An antibody Fv against a Kribbella polyketide cyclase/dehydrase/lipid transport protein

The starting design was an antibody Fv that gripped its target, a polyketide cyclase/dehydrase/lipid transport protein from Kribbella, with both chains. The structures described here were computed, as was every change in binding, and none was measured.

Target sequence: MQQKVYCASAAGDVYRAVSTVLGRERFWAESAPESGGAISFVLADGRTDTSPLEEAVPDRRYQLRYFGRRLTFTFTPADPGTDLTVDFDDPADAPEFVSLLLRLKASVDFGVDLRNHDAARSTSYADS

Starting design: VH: EVQLQQSGPELVKPGASVKISCKASGYTFTFHTINWMKQSPEKSLEWIGEIFALLDTITDNQKFKAKATLTVDKSSSTAYMQLKSLTSEDSAVYYCARSSPDYWGQGTSVTVSS VL: DIVLTQSPASLAVSLGQRATISCRASESVLAGSPVDLQWYQQKPGQPPKVLIYAASLHNSGVPARFSGSGSGTDFSLNIHPVEEDDIAMYFCQQYGEYPLTFGGGTKLEIK

Folding the sequences together gives this model.
């Protein structure tokens, strides 16, 4: 299944927001360092995973096995901006990954963190 | 709001030890690393190490491994750095900071004098 | 260790002009991974504050007159137009490889 958003930011900037530890911490996870070919996620609700990085093509594609699920980001220049696409296998995961895309767009285009950061609200809230 | 409150200035003699505290608030303490930095009087910054309370892991700069010991108290959301065998070269401002770092404490001045 | 070399060490700029600070990394990063590079502002008596992360992305609340650019081993911070509030030390820092390392700093003054 594929979901797409438009980002006003250049493809390199969107790629670096996803592919760097500092970038991921701004929209995706409380902590997400990369080591040994994997990303160690700590989410706001306390879930953790060591998610293998499967492919990183600078400014174009970033693919990982996120909590056991294949997740592929594609960054296509739209002149101006970027068409940001995510591919994932299970359509039931679409609410999660659409939320992630919109958080990424808010972070790179507007410098805004849409997450609530409150562990007490993380289990029933879409913005955790 | 995220805040890191460090302990106050230390004036100590050569050979002594000090323990600097860094109390965190405004976020879930164990979900982020705490990093420690030394800023010398010449203003250069050096990374000492990082501690991750969730995983109980420490990553040290080899340069400081014999000088600094990093610990946490999860119940009080407080990180600690102990500096031992102090010399005049250890006189500096020491910072704790969250994550990569993104939020810094106010700094702790350590002055080693005879 | 990745050595970050900043230049110049000191810079005096007239109000309204452009200040450019350079940061060069001694080593390339792993293939396919960018250098995770931050820029800090440190005013006298204060801790450092993040301006730019991931080489070019603005931290929250940072004015548009600050911009970061660069890739590979060469990075820069631009301030245009320079304002009186910009008198500070500026540091680059990398998070691509342990140990984390900082540039030597650049002092910005108004002439």
């Amino acid at each position: 299944m594929q979901q797409k958003v438009y980002c006003a930011s250049a493809a390199g900037d969107v790629y670096r927001a996803v592919s760097t530890v500092l970038g991921r911490e701004r929209f995706w996870a409380e902590s997400a360092p990369e080591s040994g070919g994997a990303i160690s996620f700590v989410l706001a609700d306390g879930r953790t995973d060591t998610s293998p990085l499967e492919e990183a093509v600078p400014d174009r594609r970033y693919q990982l096995r996120y909590f056991g699920r294949r997740l592929t980001f594609t960054f296509t220049p739209a002149d101006p901006g970027t068409d940001l696409t995510v591919d994932f296998d299970d359509p039931a995961d679409a609410p999660e990954f659409v939320s992630l895309l919109l958080r990424l767009k808010a972070s790179v285009d507007f410098g805004v963190d849409l997450r609530n950061h409150d562990a007490a609200r993380s289990t029933s809230y879409a913005d955790s | 709001e995220v805040q890191l409150q460090q302990s106050g200035p230390e004036l100590v003699k050569p050979g002594a030890s000090v323990k600097i505290s860094c109390k965190a608030s405004g976020y879930t303490f164990t979900f982020h690393t705490i990093n420690w930095m030394k800023q010398s009087p010449e203003k250069s910054l050096e990374w000492i190490g990082e501690i991750f309370a969730l995983l109980d892991t420490i990553t040290d700069n080899q340069k400081f491994k014999a000088k600094a010991t990093l610990t946490v108290d999860k119940s009080s959301s407080t990180a600690y750095m102990q500096l031992k065998s102090l010399t005049s070269e250890d006189s500096a401002v020491y910072y704790c900071a969250r994550s990569s770092p993104d939020y810094w404490g106010q700094g702790t001045s350590v002055t080693v004098s005879s | 260790d990745i050595v970050l070399t900043q230049s110049p060490a000191s810079l005096a700029v007239s109000l309204g002009q452009r200040a450019t600070i350079s940061c060069r990394a001694s080593e390339s990063v792993l293939a396919g991974s960018p250098v995770d590079l931050q820029w800090y502002q440190q005013k006298p008596g204060q801790p450092p504050k993040v301006l730019i992360y991931a080489a070019s992305l603005h931290n929250s609340g940072v004015p548009a007159r600050f911009s970061g650019s660069g890739s590979g081993t060469d990075f820069s911070l631009n301030i245009h137009p320079v304002e009186e509030d910009d008198i500070a030390m500026y540091f680059c820092q990398q998070y691509g490889e342990y140990p984390l390392t900082f540039g030597g700093g650049t002092k910005l003054e108004i002439k």

Heavy and light chain residues carry the prefixes H: and L:, and target residues carry none. Numbering is sequential along each chain and follows no antibody scheme.

The light chain lay along a largely helical stretch from D13 to R26. In CDR-L2, L:S56 hydrogen-bonded to D13 and R16, while L:L57 rested against D13 and A17. CDR-L1 reached T20, and the framework residue L:Y53 covered L22, G23 and R26. The heavy chain held the loop at E30 and the strand at V42, chiefly through H:F31 and H:H32 of CDR-H1. Each mutant was made from the best design so far, the incumbent, and compared with it.

With H:F31Q/L:S56I, predicted binding fell sharply. The phenylalanine had lain across E30, V42, A44 and G46, and glutamine offered no comparable flat surface. Isoleucine lacked the serine hydroxyl suited to D13 and R16. The mutant could not be placed reliably on the target, and either replacement could have been responsible.

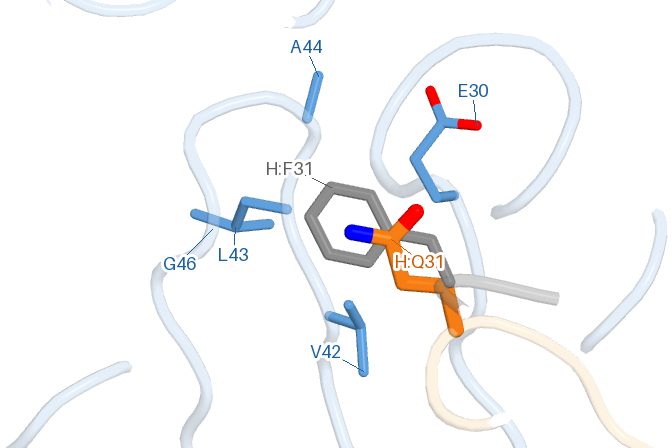
H:F31Q beside E30, V42, A44 and G46, with the old side chain gray, the new one orange and target residues blue. The close-ups each come from a single predicted structure, whose polar contacts are dashed; a bond that most other predictions lack is treated as absent in the text.

H:F31L/L:G32H/L:D36N was expected to associate far less readily than the incumbent. Leucine kept position H:31 hydrophobic but gave up the ring. In CDR-L1, histidine added bulk where glycine had grazed Y15 and A56, and asparagine removed the charge of a residue that had touched T20 and hydrogen-bonded to the V21 backbone. No dependable complex emerged to distinguish these effects.

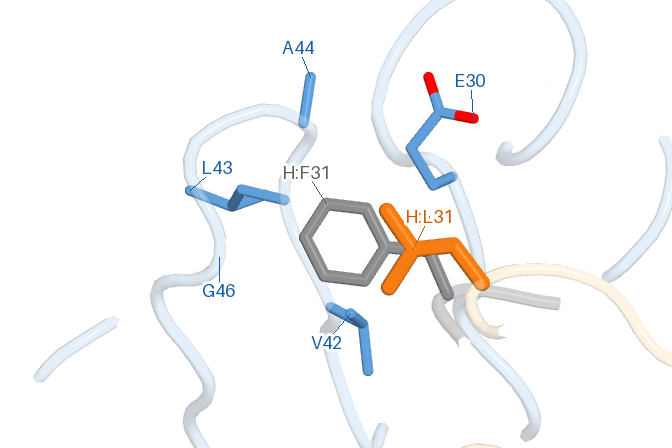
H:F31L with E30, V42, A44 and G46.

According to the prediction, L:G32A/L:S33Q/L:S56P made the binder much worse at holding the target. The two CDR-L1 positions had been peripheral, with L:S33 just brushing E34. Proline at L:56 removed a hydrogen-bonding side chain and constrained the backbone, a plausible cause, although it was not isolated and the binding geometry was uncertain.

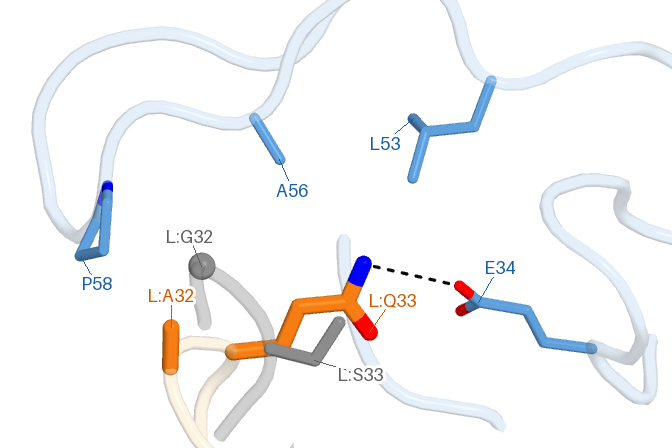
L:S33Q and L:G32A near E34, L53, A56 and P58.

H:H32K/L:L57N was a much weaker predicted binder, with no settled position on the target. The histidine had hydrogen-bonded to both the side chain and backbone of E30. Lysine complemented that residue's charge but lacked the compact ring, while asparagine put a shorter, polar group where leucine had met D13 and A17.

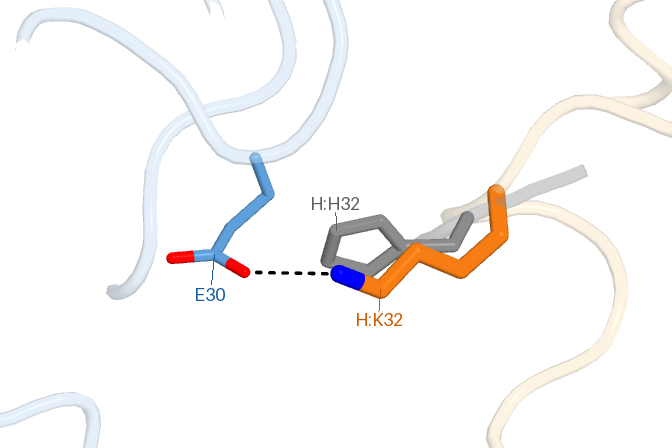
H:H32K next to E30.

L:Y98E alone enhanced the computed affinity. Neither tyrosine nor glutamate made a persistent target contact from this CDR-L3 position, and elsewhere H:F31 lost touch with A44, so the contacts did not explain the gain. This mutant became the incumbent.

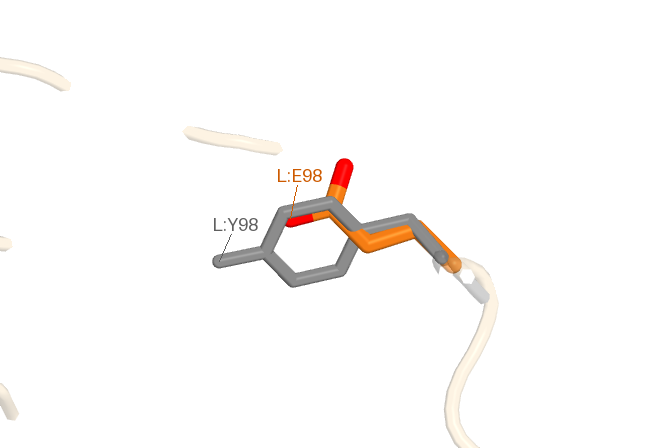
L:Y98E, with the old binder laid onto the new pose and no target residue close enough to draw.

Judged against the new incumbent, H:L54F/H:L55P/L:L57D greatly diminished predicted binding. In CDR-H2, phenylalanine enlarged a side chain that had rested on V42, and proline restricted the loop near S40. Aspartate at L:57 would have brought a negative charge beside D13 while abandoning the nonpolar contact with A17. Without a trustworthy model of the complex, these remained possible explanations.

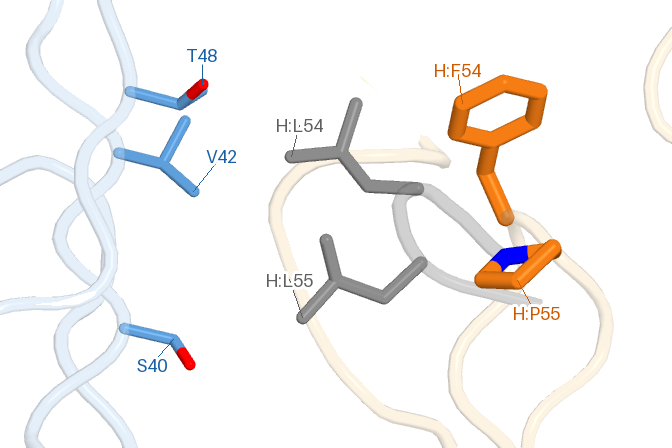
H:L54F and H:L55P near S40, V42 and T48, with the mutant laid onto the earlier design's pose.

Modelled binding dropped steeply with H:F31L/H:D102Y. The ring against E30, V42 and G46 was again lost. In CDR-H3, H:D102 had touched L22 and sat near the like-charged E25. Tyrosine would have relieved that repulsion, but at the cost of considerable bulk, and the mutant found no convincing fit.

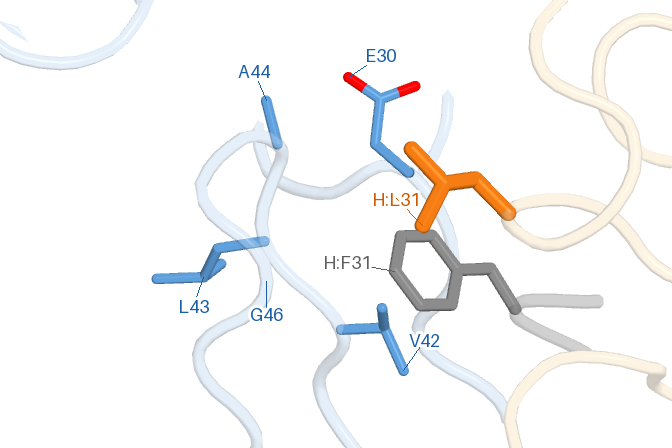
H:F31L against E30, V42, A44 and G46.

L:L57V was predicted to associate far less readily, and its placement was unreliable. Here a single conservative replacement was enough. Valine is hydrophobic like leucine, but shorter and branched closer to the backbone. Together with the asparagine and aspartate mutants, this suggested that the contact with D13 and A17 depended on leucine's reach and shape.

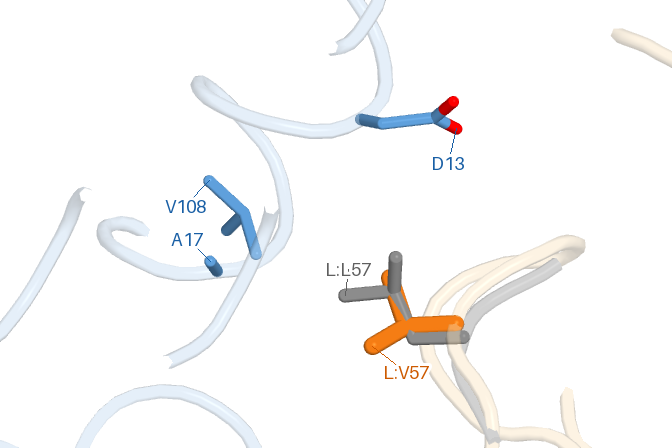
L:L57V beside D13, A17 and V108.

The prediction for H:R98N/H:D102Y/L:S33K was a much poorer hold on the target. H:R98 had only skimmed E25, but asparagine removed a positive charge near that glutamate, and tyrosine again enlarged the residue beside L22. L:S33 had no lasting contact in the incumbent. The complex was too uncertain to apportion the loss.

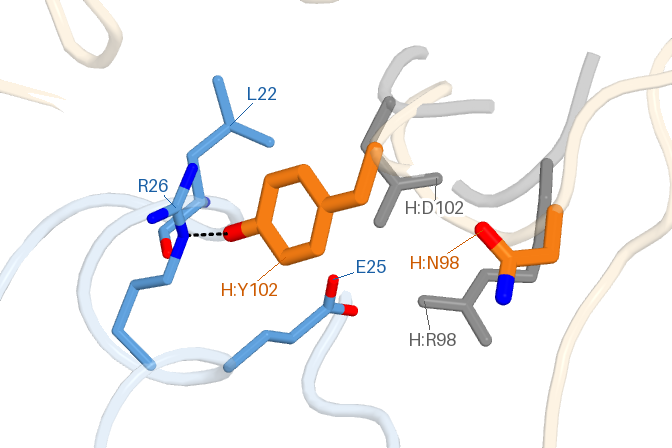
H:D102Y and H:R98N near L22, E25 and R26.

H:F31Y/H:T33Q/L:V35P was a much stronger predicted binder. Tyrosine preserved the aromatic ring, the V42 contact and a backbone hydrogen bond to S31. The longer glutamine settled against P33, which threonine had scarcely reached. Proline met R16, S19 and T20, where valine had made no regular contact, and may have stiffened CDR-L1.

Nearby, L:L30 gained R16 and L:P34 gained E34, although H:H32 lost its backbone hydrogen bond and close fit to E30, and H:L54 left V42. No replacement could be credited separately, and all three passed into the new incumbent.

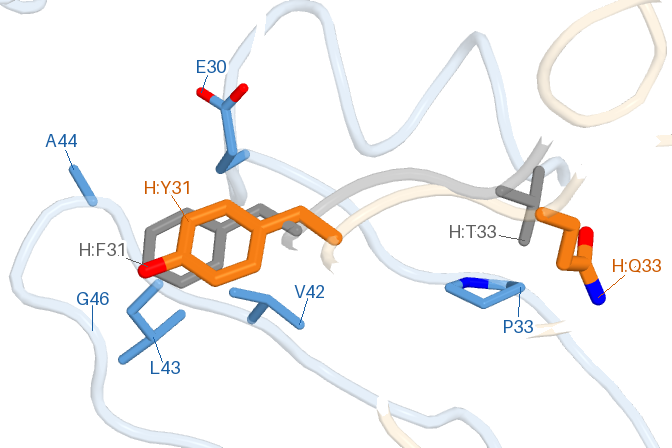
H:F31Y and H:T33Q among E30, P33, V42, A44 and G46.

H:F52R/L:Y53D/L:S60Q severely reduced the computed affinity and left the binding mode unresolved. Two aromatic residues had become charged: H:F52, which had lain against P33 and S40, and L:Y53, which had covered L22 and G23. Both patches probably suited a ring better than a charge. L:S60 had been only at the fringe of R26.

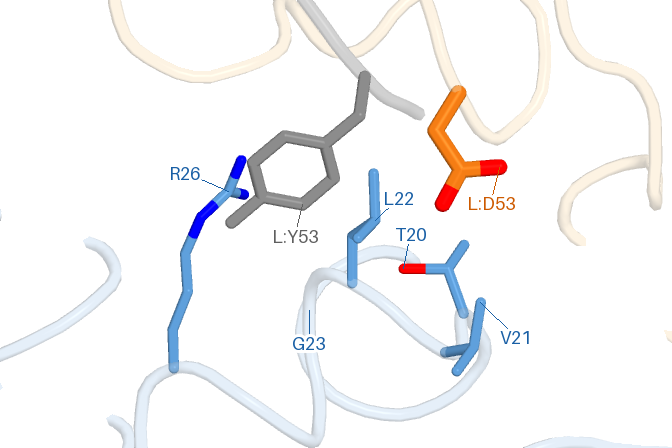
L:Y53D with T20, V21, L22, G23 and R26.

Relative to the incumbent, H:H32K/H:S100A/L:N59D diminished predicted binding, despite several attractive contacts. Lysine exchanged histidine's contact with S31 for one with E30, including a hydrogen bond to its backbone. Alanine touched L22 where serine had touched V21, and aspartate turned a hydrogen bond with R26 into a salt bridge.

However, H:Q33 and H:F52 both left P33, and H:Y31 lost its backbone bond to S31. New contacts from H:Y31 to G46, H:Q33 to S31 and H:L54 to V42 apparently did not compensate for this rearrangement.

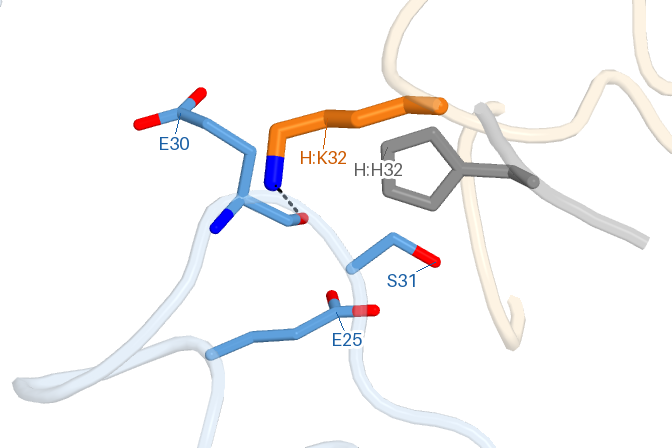
H:H32K near E25, E30 and S31.

With H:S100A/L:A55V, predicted binding rose. Alanine in CDR-H3 touched both V21 and L22, a nonpolar pair suited to its methyl group, and valine in CDR-L2 leaned on R16, which alanine had only grazed. L:L30 and L:P35 gave up R16, but H:R98 formed a salt bridge with E25, H:S99 hydrogen-bonded to the same glutamate, and H:H32 regained the E30 backbone. Since H:S100A had also appeared in the preceding, weaker mutant, the gain could be assigned only to the pair. Both were carried forward.

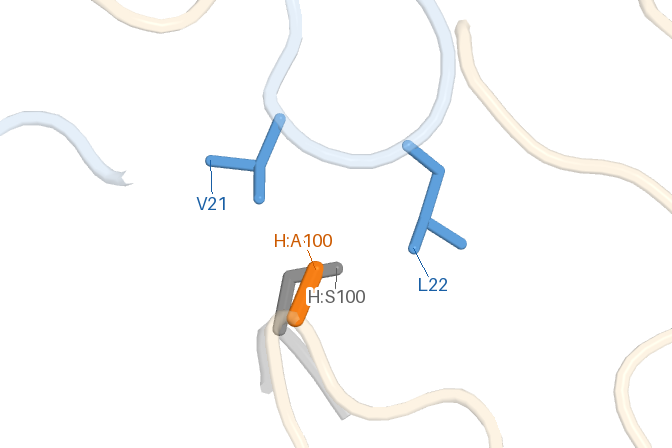
H:S100A beside V21 and L22.

H:T57M was expected to associate about as readily as the incumbent. Threonine had made no consistent contact from this CDR-H2 position, and the longer methionine merely brushed S35, probably too little to matter. It was not retained.

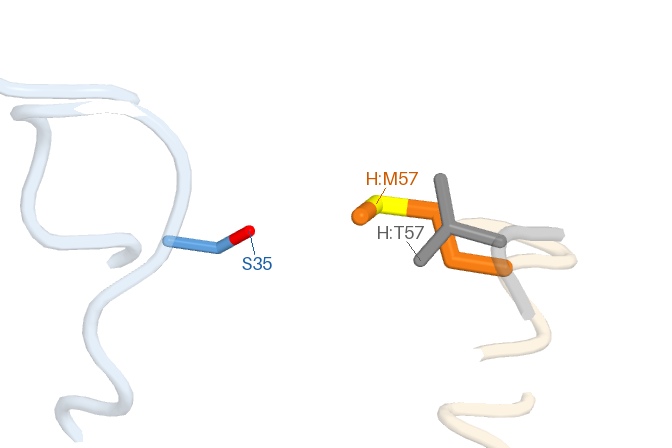
H:T57M near S35.

The best design therefore carried H:F31Y/H:T33Q/H:S100A/L:V35P/L:A55V/L:Y98E. It had a confidently modelled interface and was predicted to bind far better than the starting design.

Final design: VH: EVQLQQSGPELVKPGASVKISCKASGYTFTYHQINWMKQSPEKSLEWIGEIFALLDTITDNQKFKAKATLTVDKSSSTAYMQLKSLTSEDSAVYYCARSAPDYWGQGTSVTVSS VL: DIVLTQSPASLAVSLGQRATISCRASESVLAGSPPDLQWYQQKPGQPPKVLIYAVSLHNSGVPARFSGSGSGTDFSLNIHPVEEDDIAMYFCQQYGEEPLTFGGGTKLEIK

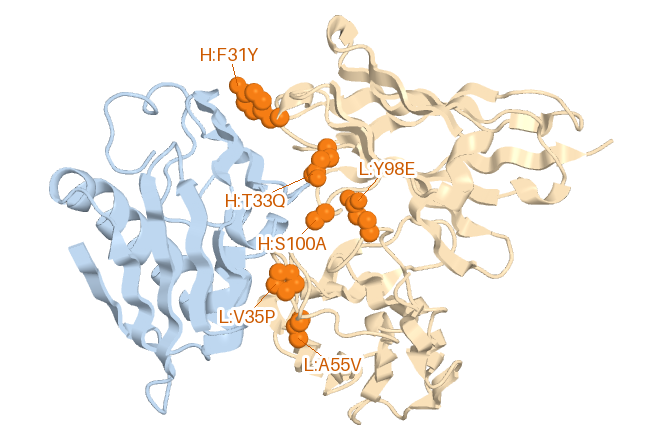
The final complex, with the target pale blue, the binder pale orange and side chains that differ from the start as orange spheres.

Along the target's helical stretch, the predictions favored leucine at L:57 against D13 and A17, the most clearly established preference. Evidence from combined replacements favored serine at L:56 for D13, valine at L:55 for R16, and proline at L:35 for S19 and T20. The nonpolar V21 and L22 were served by alanine at H:100 and the rings of L:Y53 and L:Y95, while H:R98 and H:S99 supplied polar partners for E25. Over the adjoining loop and strand, the favored arrangement was an aromatic residue at H:31 for V42, histidine at H:32 for E30, and H:Q33 with H:F52 against P33. Glutamate at L:98 was preferred for no evident structural reason.

The predictions disfavored shortening L:L57, and mutants that removed interface rings, put tyrosine at H:102 or took the hydroxyl from L:56. Complementary charge was not enough when the fit around P33 was lost.